# Mutating an antibody Fv against ribosomal protein uL29

The target is large ribosomal subunit protein uL29 from Acidobacteriota: MKLEELKDTKKIREFSLDQLKHEEKELKDQLLKLRFQLVAGQITNHNIIKAYKKGLARVKTVIVEKERSGAQNGK

The starting Fv, with heavy (HC) and light (LC) chains each numbered sequentially: VH: QVQLVQSGAEVKKPGSSVKVSCKAFGGSLNDLFLSWVRQAPGQGLEWMGRIVAIFDYINYAQKFQGRVTLIADKSTNTAYMELSSLRSEDTAVYYCAGGDFEGDPISFDIWGQGTMVTVSS VL: DIQMTQSPSSLSASVGDRVTITCRASQGISDYLAWYQQKPEKAPKSLIYAADSLESGVPSRFSGSGSGTDFTLTISSLQPEDFATYYCQQLYRGLTTFGGGTKVEIK

In silico complex, binder last:
């Protein structure tokens, strides 16, 4: 998922629950790499980390929304 | 929240070594950027080095290069700081400190309770 | 190494006072600056990250500002629990250093 998509909750909602769970794992891995690069001195712009962290929070929120809707609908 | 619990106070002679432990609870060492920070009595905070267990990455402050060894034991979820060739000016409280990957990347938001190491006579 | 010059080294203030503490970096560090509070015989507690972002659970009377070389921690209305020593820390480009600390004492 591109950073521009992560800033837009409407775009995030277009993904399926399974796709979002995959994206959550990818974002955590990408954040790990970025944070490591920051502490290792390989990058100088931590605002990209802030943007990805906010994007991850939005993805987690939409996952919870879809899980609640799926639980209701699955009955 | 991850909690860091350190080993007890130690009294050491000049020229010896000390090994302070830092055990993580409520999370894995693999999820942490972990540093060691010391504070001499009445003095400020001094960063000694960082270990990132998941990458096997260690970075030492220049002042401590050659005297400090950082270790992560993933099987016991415990980090260690070993400082060799001790001198009286190494008398300090030693902290393990850092943060996890999902926390804020620009701060140490998790701290151990500190371990007093006294180097004398 | 990047040196952090923190001032003042100590100050006396009354409850309700506005308190300002400064840190200056020996070179530009963007906003890679954190602030910590430490009470006697306790580990430091993180207050501010990225120069101006408040850590979760920290009272809104604490604020940070600055970028580049000059940074400020402000306590808008000092409370009894705010008497402590405060440290800045730079986290620029893989190495980190702390300022010398500022002890805030009751007047």

Every structure and outcome here is a computed prediction, with no laboratory measurement behind it.

## Round 1: HC Y57→L/HC E102→Y/LC D31→N

Claim: this variant is predicted to bind better than the starting design. Agree or disagree?

Disagree; it is predicted to bind worse. The mutations remove a ring from CDR-H2 and negative charges from CDR-H3 and CDR-L1. Neither design docks reliably, so contacts cannot explain the loss. The start remains the current lead.

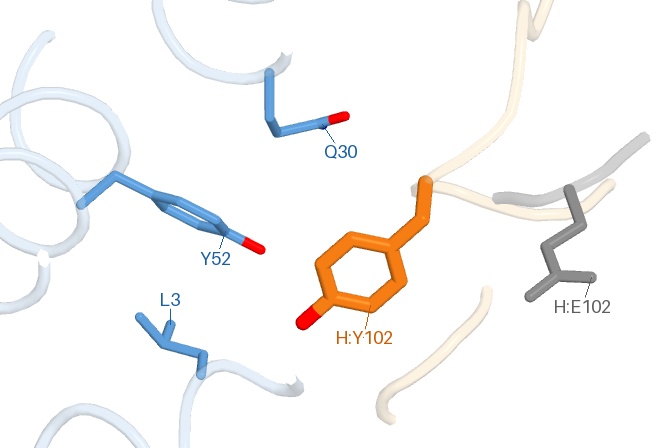
HC E102→Y near target L3, Q30 and Y52, with the old binder laid onto the new pose (old side chain gray, new orange, target blue). Each close-up shows one of several predicted models, with close polar atoms joined by dashes; some don't hold up in repeat predictions, and the text doesn't count them.

## Round 2: HC G103→L/LC A50→L/LC R93→H

Will these mutations strengthen predicted engagement with the target?

No, it stays about as strong. Larger side chains in CDR-H3 and CDR-L2, with histidine replacing arginine in CDR-L3, leave the binder's placement unresolved.

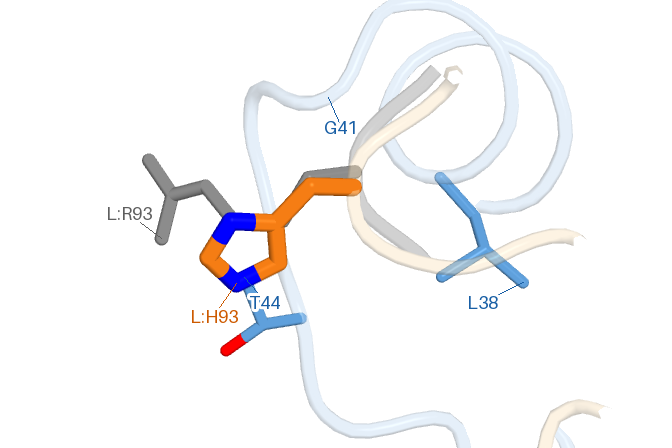
LC R93→H near target L38, G41 and T44.

## Round 3: LC D31→S

Which tag fits this variant's predicted binding: better, worse or tie?

Tie. Serine removes a charge from CDR-L1, but no dependable interface emerges.

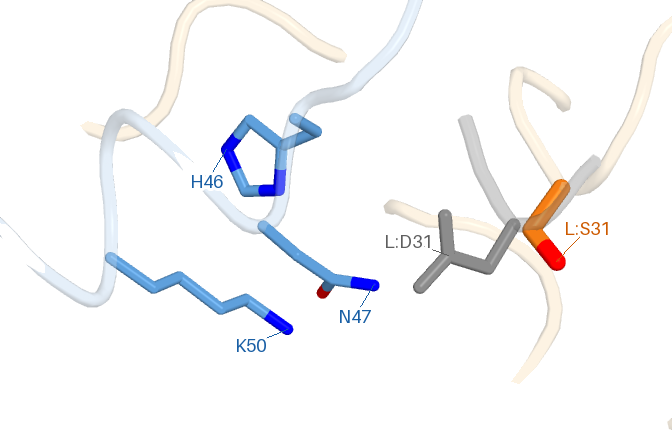
LC D31→S near target H46, N47 and K50.

## Round 4: HC Y57→N

Is this variant expected to bind less well than the current lead?

No, just as well. The CDR-H2 asparagine rests against target F36, but that contact brings no clear advantage, and the tyrosine stays.

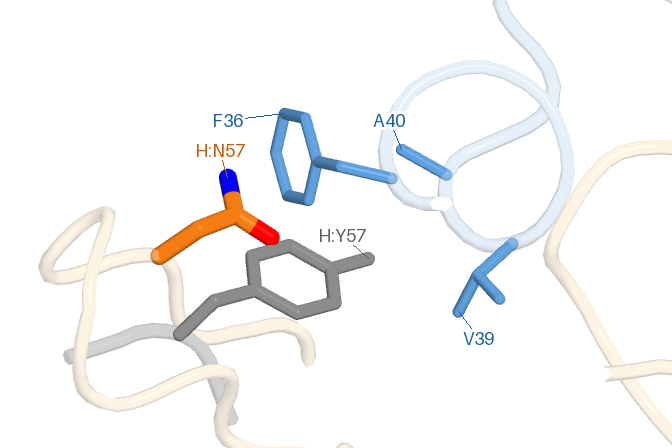
HC Y57→N near target F36, V39 and A40.

## Round 5: HC F55→M/HC D100→G/HC F101→W

Would predicted binding be better or worse after these mutations?

Neither; it should be similar. CDR-H2 trades a ring for a flexible chain, while CDR-H3 loses a charge and gains a larger ring. Docking remains uncertain.

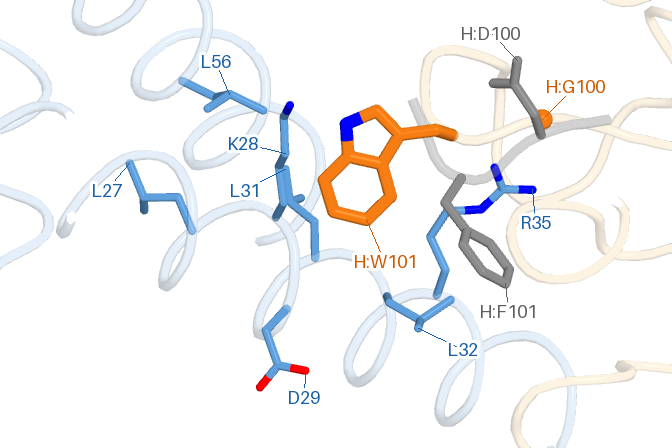
HC D100→G/HC F101→W near target K28, L31, L32 and R35.

## Round 6: HC I106→W

Would this mutation be a gain or a loss for modelled binding?

Neither one. A bulky aromatic at this CDR-H3 position leaves the pose unsettled, as isoleucine does.

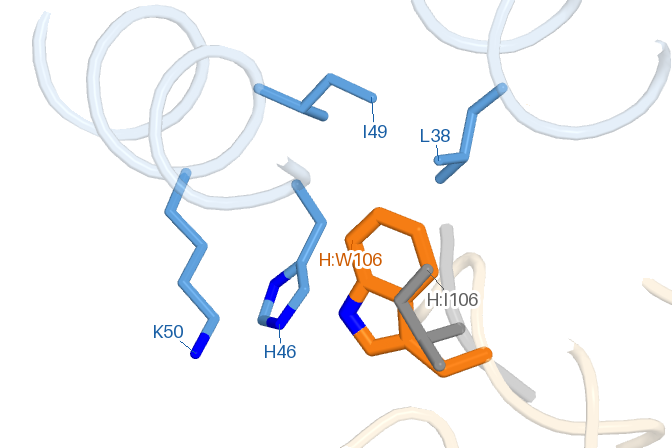
HC I106→W near target L38, H46, I49 and K50.

## Round 7: HC F55→N

Claim: this variant has better predicted binding than the current lead. Agree or disagree?

Disagree; it comes out worse. A small amide replaces a hydrophobic CDR-H2 ring, but without a trustworthy pose the cause is unclear.

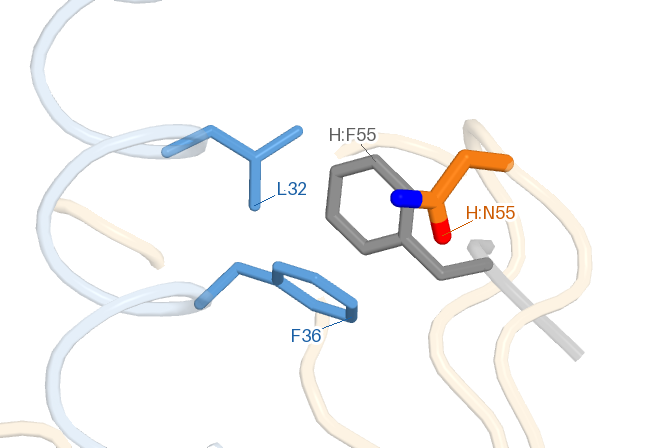
HC F55→N near target L32 and F36.

## Round 8: HC D100→E

Will the modelled binder engage the target more strongly with this mutation?

No, about as strongly. The longer CDR-H3 side chain keeps its charge and makes no consistent target contact, which may be why little changes.

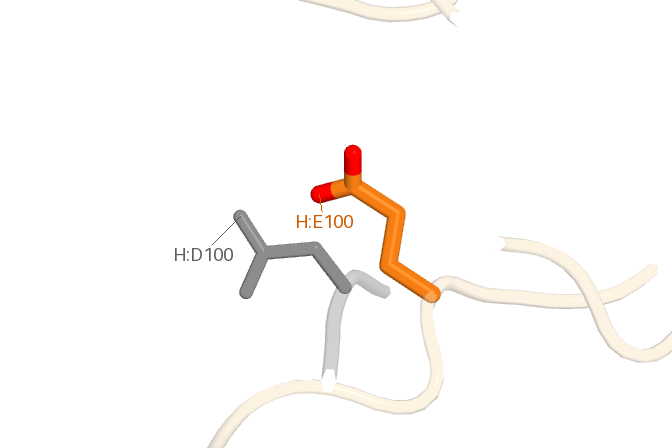
HC D100→E, with no target residue close enough to draw.

## Round 9: HC D100→N/LC Y32→W/LC R93→Q

Is the prediction for this variant better, worse or a tie?

A tie. LC W32 lies against target L38 and H46 and hydrogen-bonds to the backbone of target T44, a residue LC Q93 also touches. HC N100 finds no lasting partner on the target. Plausible contacts alone do not guarantee improvement.

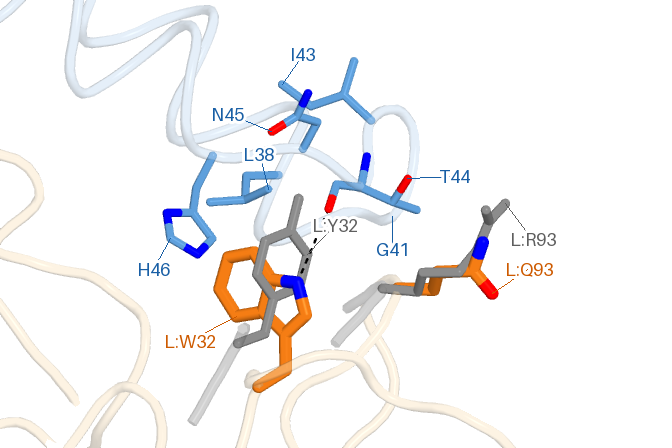
LC Y32→W/LC R93→Q near target L38, T44 and H46.

## Round 10: HC Y57→I

Is this variant predicted to bind less well than the current lead?

Yes, less well. No reliable contacts explain it. Asparagine is tolerated here and leucine belongs to a losing combination, so the position may prefer a side chain with a polar group.

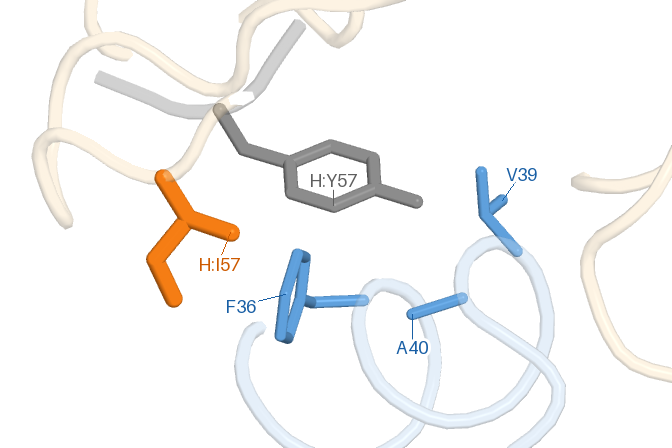
HC Y57→I near target F36, V39 and A40.

## Round 11: HC I106→T

Would computed binding be better or worse after this mutation?

Far better. The binder now takes a defined pose, with HC T106 against target H46. Threonine keeps isoleucine's branching but is smaller and carries a hydroxyl. Since tryptophan does not help, a compact, polar residue plausibly fits best beside the histidine. This variant becomes the current lead.

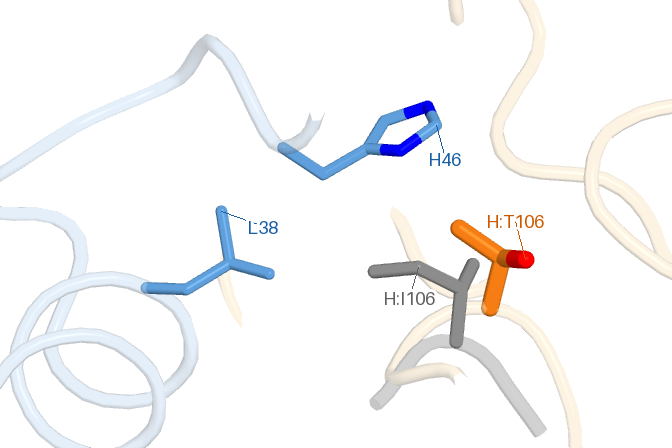
HC I106→T near target L38 and H46.

## Round 12: HC I54→F/HC F55→K/HC F101→T

Would these mutations be a gain or a loss for predicted binding?

A gain. HC F54 touches target L32, as isoleucine does. HC K55 keeps its predecessor's contact with target F36 but not L32, while the smaller HC T101 keeps target L32 and releases K28 and L31.

The pose shifts. HC V52 meets target F36, HC Y57 reaches target A40, and the backbone hydrogen bond to target R35 passes from HC D100 to HC E102. HC D31 loses its salt bridge to target K28, and HC E102 leaves target L56.

Better seating around target F36 may outweigh those losses, though no single mutation can take the credit. All three enter the current lead.

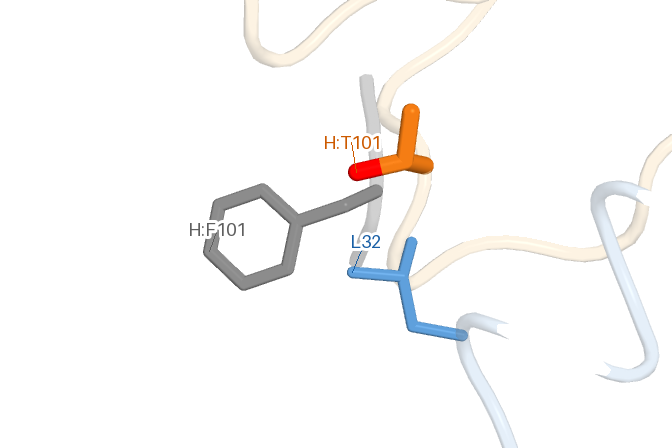
HC F101→T near target L32, with the old binder laid onto the new pose.

## Round 13: LC Y32→F

Claim: this variant is expected to bind better than the current lead. Agree or disagree?

Disagree; it is about equal. Both rings sit against target L38, T44 and H46. Removing the hydroxyl costs hydrogen bonds to the backbone of target T44, N45 and H46, while LC D31 gains packing against target H46. Those bonds appear dispensable.

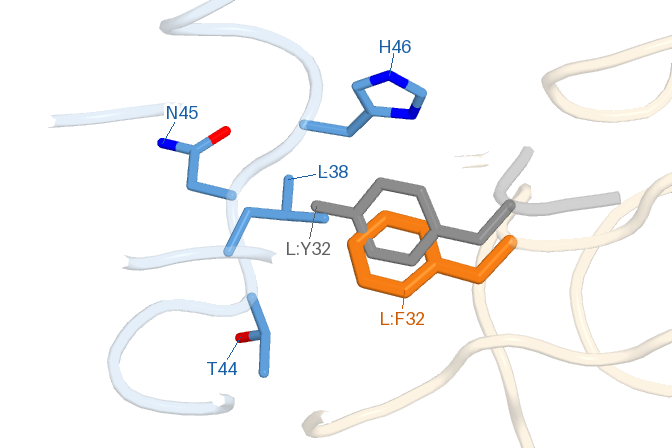
LC Y32→F near target L38, T44, N45 and H46.

## Round 14: HC R50→D/HC Y57→K/HC T101→V

Will these mutations make predicted engagement stronger?

No, far weaker. In the current lead, HC R50 touches target V39 and hydrogen-bonds to its backbone, HC Y57 covers target F36 and A40, and HC T101 meets target L32. The variant no longer docks convincingly. Aspartate cannot replace arginine as a hydrogen-bond donor, a possible cause, but the three effects cannot be separated.

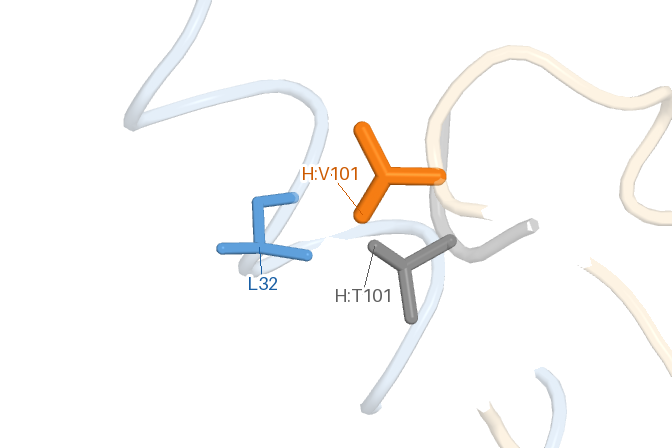
HC T101→V near target L32, with the variant laid onto the earlier pose.

## Round 15: LC Y32→D

How should this variant's modelled binding be tagged: better, worse or tie?

Tie. Aspartate touches and hydrogen-bonds to target H46 but gives up tyrosine's other contacts, including target L38. LC Y49 gains a hydrogen bond to target K53, LC D31 loses one to target H46, and LC R93 leaves target T44. The changes seem to cancel.

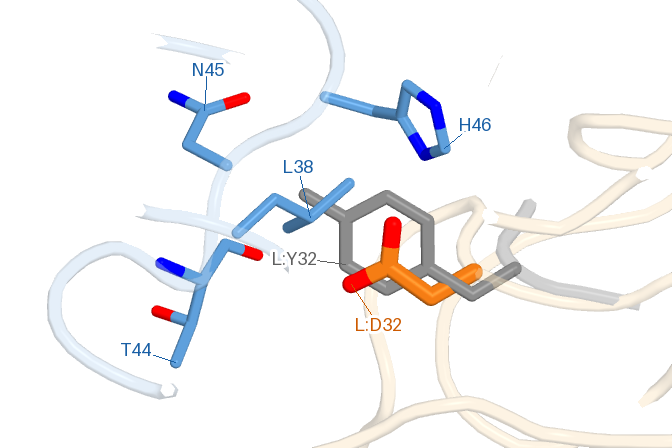
LC Y32→D near target L38, T44, N45 and H46.

## Round 16: LC Y32→L

Is this variant expected to bind less well than the current lead?

No, it is predicted to bind better. Leucine retains target L38 and H46 while dropping target T44 and the backbone hydrogen bonds. LC D31 now nestles against target H46, and LC L91 against target V39. Leucine may let its neighbours settle closer than a ring does, while keeping hydrophobic contact that aspartate lacks. It joins the current lead.

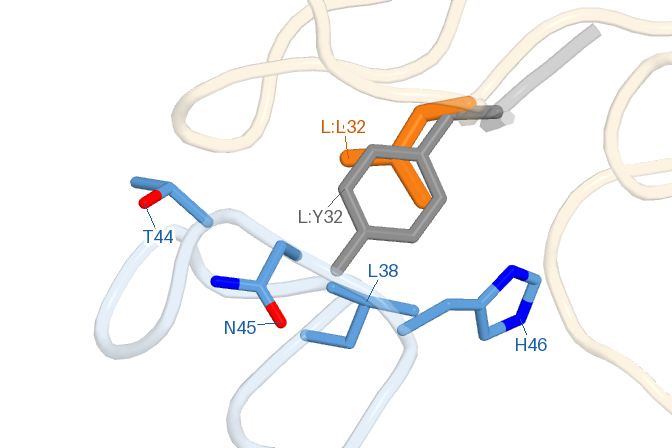
LC Y32→L near target L38, T44, N45 and H46.

## Round 17: HC E102→D

Would predicted binding be better or worse after this mutation?

Neither; it should be similar. Both residues hydrogen-bond to target R35 through their own backbone, so side-chain length probably matters little. Glutamate stays.

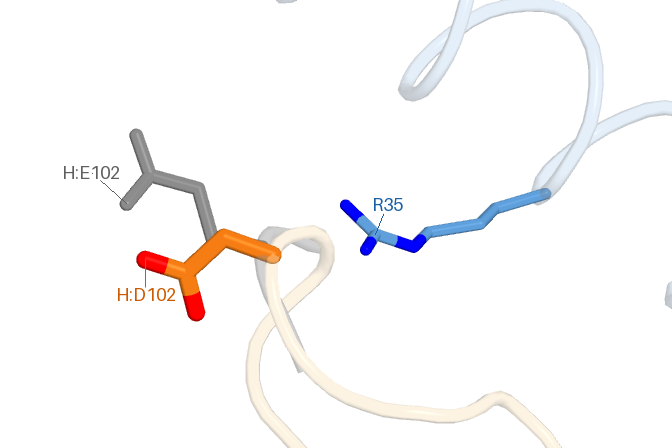
HC E102→D near target R35.

## HC I54→F/HC F55→K/HC F101→T/HC I106→T/LC Y32→L

The best design overall carries these mutations from rounds 11, 12 and 16: VH: QVQLVQSGAEVKKPGSSVKVSCKAFGGSLNDLFLSWVRQAPGQGLEWMGRIVAFKDYINYAQKFQGRVTLIADKSTNTAYMELSSLRSEDTAVYYCAGGDTEGDPTSFDIWGQGTMVTVSS VL: DIQMTQSPSSLSASVGDRVTITCRASQGISDLLAWYQQKPEKAPKSLIYAADSLESGVPSRFSGSGSGTDFTLTISSLQPEDFATYYCQQLYRGLTTFGGGTKVEIK

It is predicted to bind far better than the start, with moderate confidence in the interface.

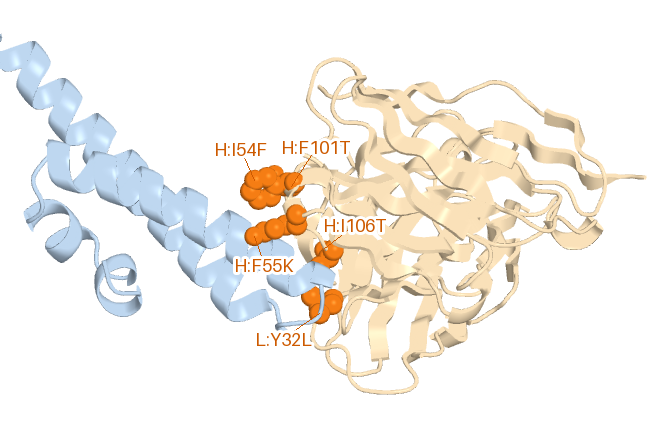
The final complex, with the target pale blue, the binder pale orange and side chains that differ from the start as orange spheres.

The predictions favor covering the target's largely hydrophobic helical face from L32 to A40. HC F33, V52, F54, Y57 and P105 and LC L91 supply aromatic or aliphatic surfaces, supported by HC K55 and T101. HC R50 donates a hydrogen bond to the backbone of target V39, and the HC E102 backbone meets target R35.

Around target H46, they favor a small polar residue at HC 106 and a medium-sized aliphatic one at LC 32. HC D104 and LC D31 hydrogen-bond to that histidine, LC D31 also pairs with target K50, and LC Y92 and R93 touch target T44 in the adjoining loop.

They argue against bulky hydrophobic residues at HC 106, against HC R50→D/HC Y57→K/HC T101→V together and, at least in the starting design, against HC F55→N or HC Y57→I. At LC 32, fit appears to matter more than hydrogen bonding.